Sequence edits to an antibody Fv against eIF3m

The target is eukaryotic translation initiation factor 3 subunit M (eIF3m) from Schizosaccharomyces pombe.

Target sequence: DDEQSFAFLLEAVKMDNSTADEAVRELVQRAVNSPKYFFFDDIVTLPPVQQLEQSTLQLLGILSGGMTDDYVSWVAENHAHCQHQKFDEDAIARKMKLLTIASLATQAPNNTLSYGDVAKSLKIDENEVELWIIDVIRAGLVEGRMSQLTKTLSIHRSSY

Starting Fv, numbered sequentially along each of its heavy and light chains: VH: EVTLKESGPALVKPTQTLTLTCTFSGFSLSTRGVGVGWIRQPPGKALEWLANIYWNDDKYYNPSLKNRLTISKDTSKNQVVLTMTNMDPVDTATYYCARIYYGSYFDYWGQGTMVTVSS VL: DIQMTQSPSSLSASVGDRVTITCLASQSISSYLAWYQQKPGKAPKLLIYAASSLQSGVPSRFSGSGSGTDYTLTISSLQPEDFATYYCQQSYSHPRTFGGGTKVEIK

Backbone model:
């Protein structure tokens, strides 16, 4: 039901450029906080979204094409903004790690992404990398096969 | 070893524009997550934040300075430049640049440069 | 703007004393707070970030605590090199703001 109400809200904002400010803000809040929503190009390009605060637009830009380090720098300057807009900083941090892996996968030479590169990009211990890769696969952002022997992800498909 | 050094004029007349350069070594603004900020301290008074610039060219300014500030960087020269327009005697202060590395905390500071604004 | 009120504005203490400095924010800053030490004629030096995390190379006699609006810097056993002015700084919202400072002097 929450997924249906989000989908309804998104479609309503898409269909009506004069959508009320409160509804546009609710759409953005739910999208950035959702553990299941990943494709922010669909939101950032909406005309009523483009009228929101610069800080919010920066976050949406990071979510649509940035990496974890972009978010970490942004949130350091925007803690009060996140509190006011009810953006869940930790939920977004987690989402950014998944999106970063998806971006690395799309750019990986020979469709092979090393665990070392993931660990470096996410600033995590290499022994944590497989749990994150499992999560990015479960999110539907990447299809591939992990190898503990070579410490790599062989990428079959990346949706991001 | 991380070091930063401020350079610019010691004396500025009212209404003139101040340009300060921060030259640093031991780190690069090509490194993700890194930034440089400017802070000033009037003689005998508290520190006042002016502006931050990050590796990805994101910039943040103290809103009380009414767009008098411009911050820019030259990554190849390891420099950050602060410009402050319409200087006034109340802007007399020691100006510091400092490194930011995640969290918007200033972990290494330059020695500071004193700027006096008077006729 | 978030006002940061430090107390006391100055204090006198002897080597070996336990020193406590407080910083009160005008609204909750959720532990986004740093402490700096500044000696005369010198730039500030970062001691504590995120309210309680000790910066690399800072002696363990320095500690930070607090949450919400109330924060404390503690020096467990004052050393001769600790006579300085101490500042808190919030990084929760813009503009970044500093406390007015606490001068620690030799008794």
């Amino acid at each position: 039901d929450d997924e249906q109400s989000f989908a309804f809200l998104l479609e309503a904002v898409k269909m009506d450029n004069s959508t009320a400010d409160e509804a546009v803000r609710e759409l953005v809040q739910r999208a950035v906080n959702s553990p299941k929503y990943f494709f922010f190009d669909d939101i950032v390009t909406l005309p009523p979204v483009q009228q929101l605060e610069q800080s919010t637009l920066q976050l949406l830009g990071i979510l649509s094409g940035g990496m974890t380090d972009d978010y970490v720098s942004w949130v350091a300057e925007n803690h009060a903004h996140c509190q006011h807009q009810k953006f869940d900083e930790d939920a977004i941090a987690r989402k950014m790690k998944l999106l970063t892996i998806a971006s690395l996968a799309t750019q990986a030479p020979n469709n092979t992404l090393s665990y070392g590169d993931v660990a470096k990009s996410l600033k995590i211990d290499e022994n944590e990398v497989e749990l994150w890769i499992i999560d990015v696969i479960r999110a539907g952002l990447v299809e591939g096969r992990m190898s503990q022997l070579t410490k790599t992800l062989s990428i079959h498909r990346s949706s991001y | 070893e991380v070091t930063l050094k401020e350079s610019g004029p010691a004396l500025v007349k009212p209404t003139q524009t101040l340009t300060l350069t921060c030259t640093f070594s031991g780190f690069s603004l090509s490194t993700r997550g890194v930034g440089v900020g400017w802070i000033r301290q009037p003689p005998g008074k508290a520190l006042e934040w002016l502006a931050n610039i990050y590796w990805n060219d994101d910039k943040y300014y103290n809103p009380s300075l009414k767009n008098r500030l411009t911050i820019s960087k030259d990554t190849s020269k390891n420099q950050v430049v602060l410009t402050m327009t319409n200087m006034d005697p109340v802007d007399t202060a020691t100006y510091y640049c400092a490194r930011i590395y995640y969290g918007s905390y200033f972990d290494y500071w330059g020695q500071g440069t004193m700027v006096t604004v008077s006729s | 703007d978030i006002q940061m009120t430090q107390s006391p504005s100055s204090l006198s203490a002897s080597v070996g004393d336990r020193v406590t400095i407080t910083c009160l924010a005008s609204q909750s800053i959720s532990s986004y707070l740093a402490w700096y030490q500044q000696k005369p004629g010198k730039a500030p030096k970062l001691l504590i970030y995120a309210a309680s995390s000790l910066q690399s190379g800072v002696p363990s006699r320095f500690s930070g605590s607090g949450s919400g609006t109330d924060y404390t810097l503690t020096i467990s056993s004052l050393q001769p090199e600790d006579f300085a002015t101490y500042y808190c700084q919030q990084s929760y919202s813009h503009p970044r703001t500093f406390g007015g400072g606490t001068k620690v002097e030799i008794k």

All structures and binding changes described here are computational predictions, not experimental observations.

The first step applies heavy Y102->W / light H94->T, in CDR-H3 and CDR-L3. According to the prediction, this variant binds as poorly as the starting Fv. One edit enlarges an aromatic ring and the other substitutes a small polar side chain, but neither Fv can be placed reliably on the target, so there are no contacts to compare. The starting Fv remains the parent sequence, the design on which the next edits are made.

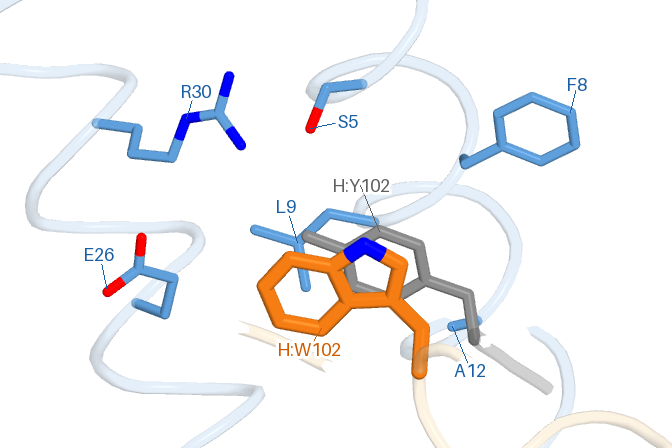
Heavy Y102->W, with the old binder laid onto the new pose, showing the old side chain in gray, the new in orange, and target S5, F8, L9, A12, E26 and R30 in blue. Only one of the repeated predictions is pictured each time, with dashes for its possible hydrogen bonds; some don't hold up in repeat predictions, and the text doesn't count them.

The second step makes light H94->L alone, and the calculations indicate that it strongly favors complex formation. The Fv now adopts a well-defined pose, in which the leucine grazes target E77, on a helix. So slight a contact does not explain so large a gain, although leucine may suit the local structure of CDR-L3 better than histidine. The edit is carried forward.

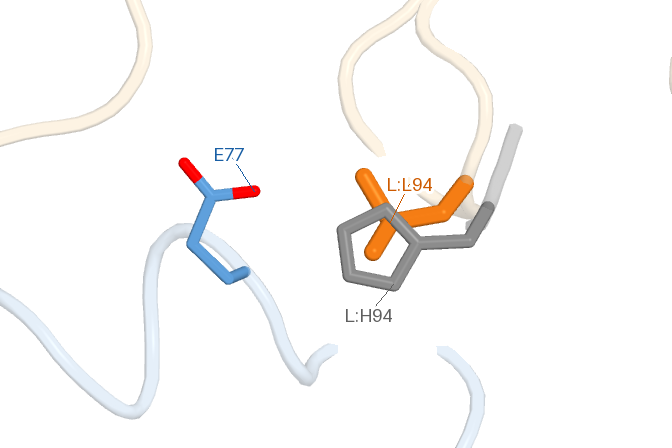
Light H94->L beside target E77.

After heavy Y102->F / light L94->T, the third step, the Fv is expected to bind far more loosely. In the parent sequence, heavy Y102 rests against target V72 and K123, whereas the variant has no dependable pose. Phenylalanine keeps the ring but lacks the hydroxyl, which may therefore matter, though the light-chain edit could also contribute. Neither edit is kept.

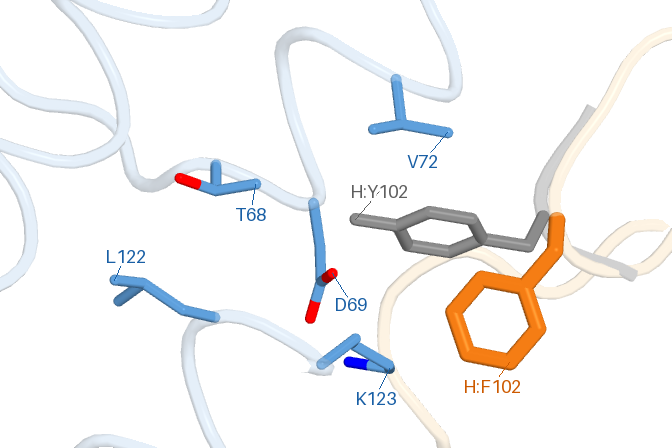
Heavy Y102->F with target T68, D69, V72, L122 and K123.

For the fourth step, heavy N56->S / heavy D58->S / light L94->T, the predicted affinity declines sharply. In CDR-H2 of the parent sequence, heavy N56 hydrogen-bonds to target D70, while heavy D58 has no persistent partner. Serine may be too short to preserve that bond, but the variant's placement is uncertain and the three edits cannot be separated. The parent sequence stands.

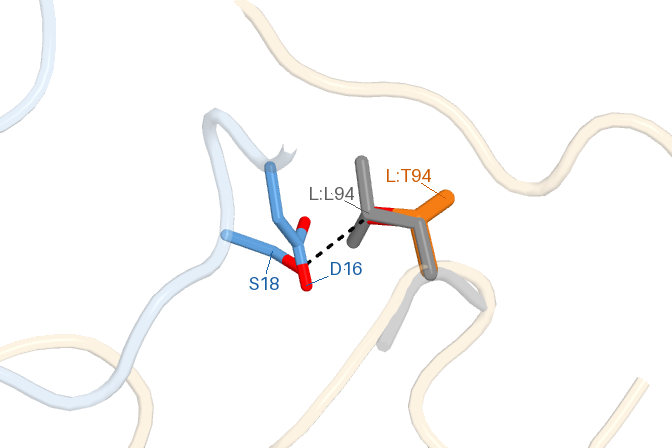
Light L94->T, with the old binder laid onto the new pose, near target D16 and S18.

With heavy Y101->G / light L94->T in place, in the fifth step, the modelled Fv plausibly binds slightly better. Threonine brushes target E77 much as leucine did. Glycine, in CDR-H3, gives up the tyrosine's marginal contact with target K123, and heavy W55 no longer lies against target D69. These losses do not account for the gain, but the result shows that light T94 is compatible with a defined complex. Both edits enter the parent sequence.

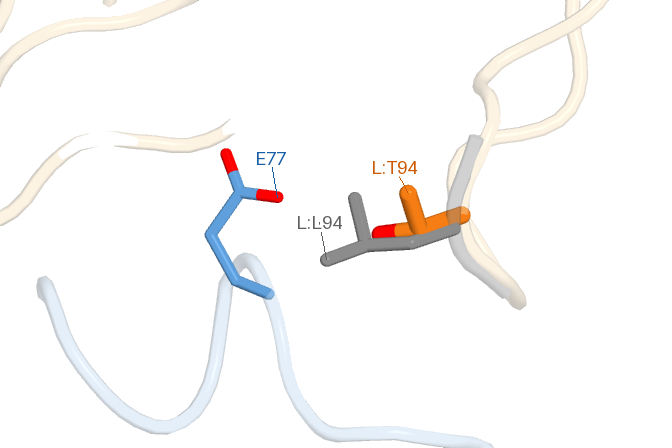
Light L94->T beside target E77.

The sixth step, heavy G101->Y / light A50->R, is predicted to bind slightly better than the parent sequence. The restored tyrosine again grazes target K123, heavy W55 regains its packing against target D69, and heavy R32 settles against target M67. Light R50, in CDR-L2, makes no lasting contact, although its positive charge may complement this acidic surface from a distance. Either edit could be responsible, and both are retained.

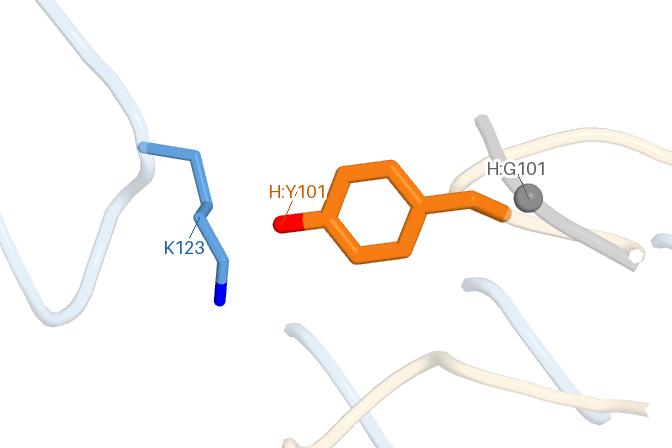
Heavy G101->Y beside target K123.

In the seventh step, the calculations indicate that heavy S104->T / light R50->A strongly disfavors complex formation. Heavy S104, in CDR-H3, sits against target A76 in the parent sequence, and the variant loses any clear pose. The extra methyl group of threonine may crowd this close approach to the helix, though removal of the arginine confounds that reading. The edits are discarded.

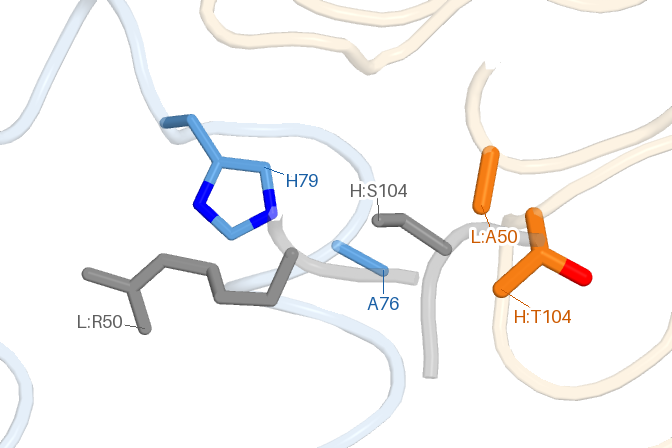
Heavy S104->T / light R50->A with target A76 and H79.

After light S30->Y / light R50->A, the eighth step, the Fv is expected to bind about as before. In CDR-L1, tyrosine turns a glancing contact with target Q83 into real packing, while light position 50 has no stable contact in either form. The added packing may be worth little, or it may offset the loss of arginine. Light R50 is evidently not required for a defined pose, but the parent sequence is unchanged and keeps it.

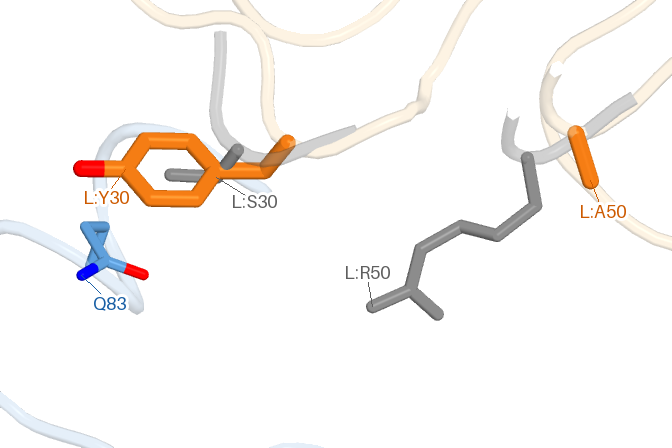
Light S30->Y / light R50->A with target Q83.

For the ninth step, light R50->A / light Y92->W, the computed affinity falls steeply. Light Y92, in CDR-L3, nestles against target H79, A80 and Q83, and its backbone hydrogen-bonds to that of target A80. The variant cannot be positioned with confidence. Since the alanine was tolerated in the preceding step, a poor fit of the bulkier indole is the likelier cause, although it is not tested alone. Neither edit is adopted.

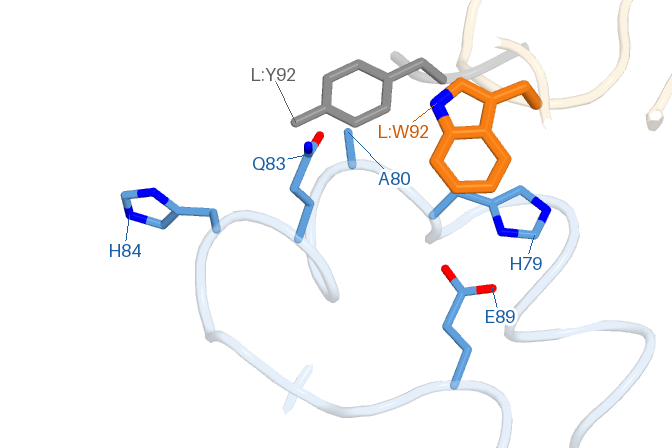
Light Y92->W with target H79, A80, Q83, H84 and E89.

With heavy Y101->P in place, in the tenth step, the model suggests that the Fv binds better. The faint contact with target K123 disappears, and proline forms no steady contact of its own, so the benefit is probably indirect. Proline restricts the backbone and may hold CDR-H3 in a shape that presents the neighboring heavy Y102 well. As the glycine variant also suggested, an aromatic side chain seems dispensable here. Heavy P101 joins light R50 and T94 in the parent sequence.

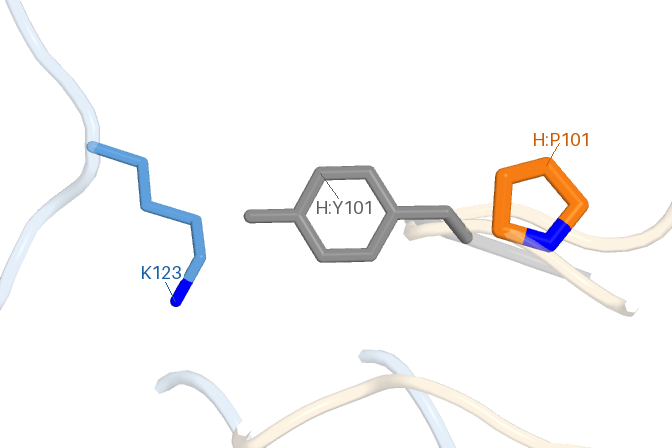
Heavy Y101->P beside target K123.

The eleventh step is heavy P101->D, and according to the prediction it binds worse than the parent sequence. Neither residue engages the target directly, yet heavy Y102 loses both its hydrogen bond and its packing with target D69, and light Y92 loses its packing with target Q83. Aspartate may loosen the loop, and it also brings negative charge toward an acidic site. Proline is kept.

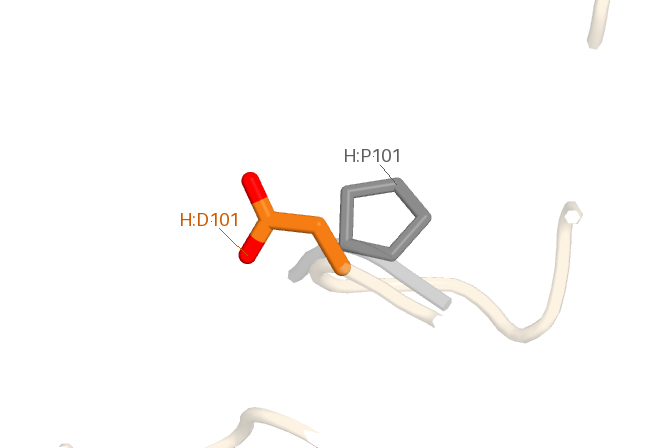
Heavy P101->D, with no target residue close enough to be drawn.

The twelfth step, heavy P101->Y / light R50->A / light S53->R, is calculated to disfavor complex formation greatly. None of the replaced residues holds a steady contact with the target, yet the variant has no reliable pose, so direct contacts offer no explanation. The edits remove the favorable proline and shift an arginine along CDR-L2, and the share of each is unknown. All are dropped.

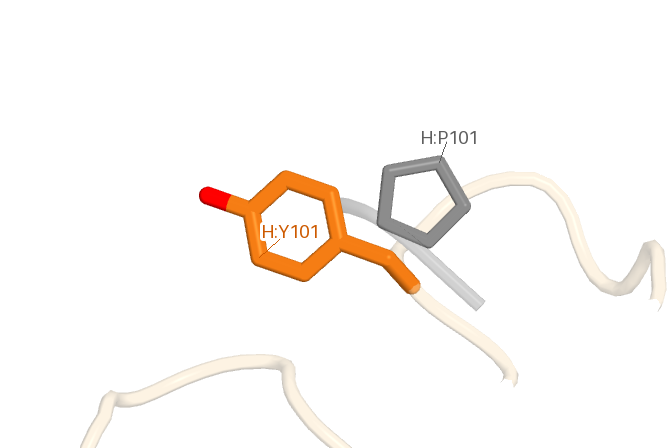
Heavy P101->Y, with no target residue near enough to be shown.

After heavy R32->S / heavy P101->Y / light R50->A, the thirteenth step, the Fv is expected to bind more loosely. Heavy R32, in CDR-H1, forms salt bridges with target D69 and D70. Serine still packs against target D69 and hydrogen-bonds to it, but cannot pair with the charges. Hydrogen bonds appear from heavy N56 to target D70 and from heavy S104 to the backbone of target A76, while heavy Y102 loses its bond to target D69 and light Y92 its packing with target Q83. The missing salt bridges are a reasonable explanation, but so is the missing proline. The parent sequence is retained.

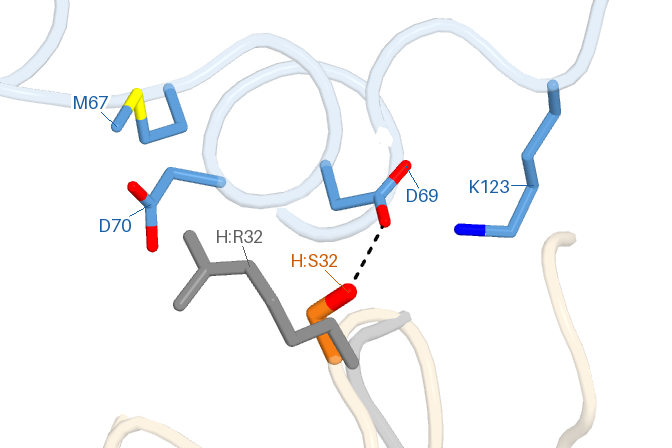
Heavy R32->S with target M67, D69, D70 and K123.

For the fourteenth step, heavy P101->Y / light R50->A / light S93->R, the predicted affinity drops markedly. Light S93 only skims target A80 in the parent sequence, and the variant has no settled placement. A long, charged side chain here may disturb the adjacent light Y92, though its effect is entangled with the two reversions. The edits are not carried forward.

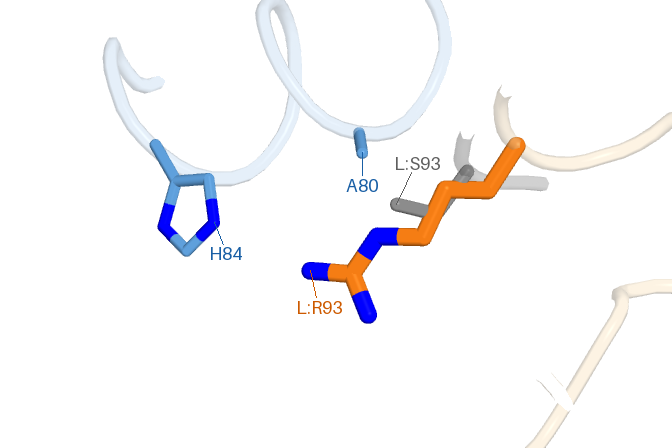
Light S93->R with target A80 and H84.

The best design is therefore that of the tenth step, which differs from the start by heavy Y101->P / light A50->R / light H94->T. It is predicted to bind far better than the starting Fv, through a confidently modelled interface.

Final Fv: VH: EVTLKESGPALVKPTQTLTLTCTFSGFSLSTRGVGVGWIRQPPGKALEWLANIYWNDDKYYNPSLKNRLTISKDTSKNQVVLTMTNMDPVDTATYYCARIPYGSYFDYWGQGTMVTVSS VL: DIQMTQSPSSLSASVGDRVTITCLASQSISSYLAWYQQKPGKAPKLLIYRASSLQSGVPSRFSGSGSGTDYTLTISSLQPEDFATYYCQQSYSTPRTFGGGTKVEIK

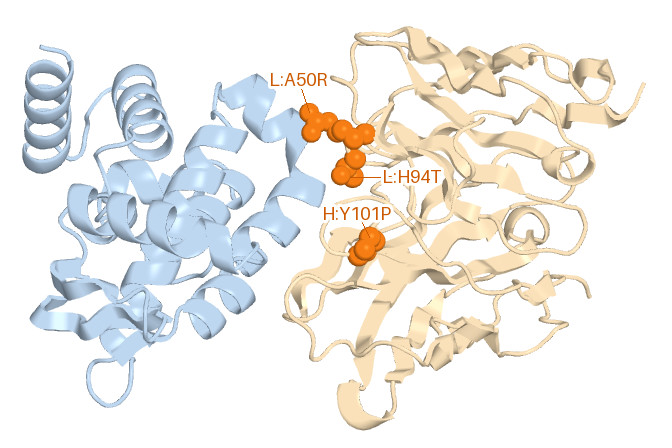
The whole final complex, with the target in pale blue, the binder in pale orange, and the side chains that differ from the start as orange spheres.

The predictions favor a binder that meets this acidic, mostly helical surface with positive charges and with aromatic side chains able to form hydrogen bonds. At one end, heavy R32 pairs with target D69 and D70, and heavy W55 lies against both while bonding to target S73. Heavy Y102 bonds to target D69 and packs against it, as well as against target V72 and K123. In the middle, target E77 receives a salt bridge from light R96, hydrogen bonds from heavy N52 and Y54, and packing from heavy Y54 and Y60, while the small heavy S104 fits against target A76. At the other end, light Y32 bonds to target H79 and E89, and light Y92 covers target H79, A80 and Q83.

The predicted gains come from positions that make little or no contact themselves. Proline is favored at heavy 101, and leucine or, in a suitable background, threonine at light 94, with weaker evidence for arginine at light 50. The predictions disfavor aspartate at heavy 101. Less certainly, because these edits never appear alone, they also argue against enlarging heavy S104, light Y92 or light S93, replacing heavy Y102, shortening heavy N56 and D58 to serine, placing arginine at light 53, and removing the charge of heavy R32.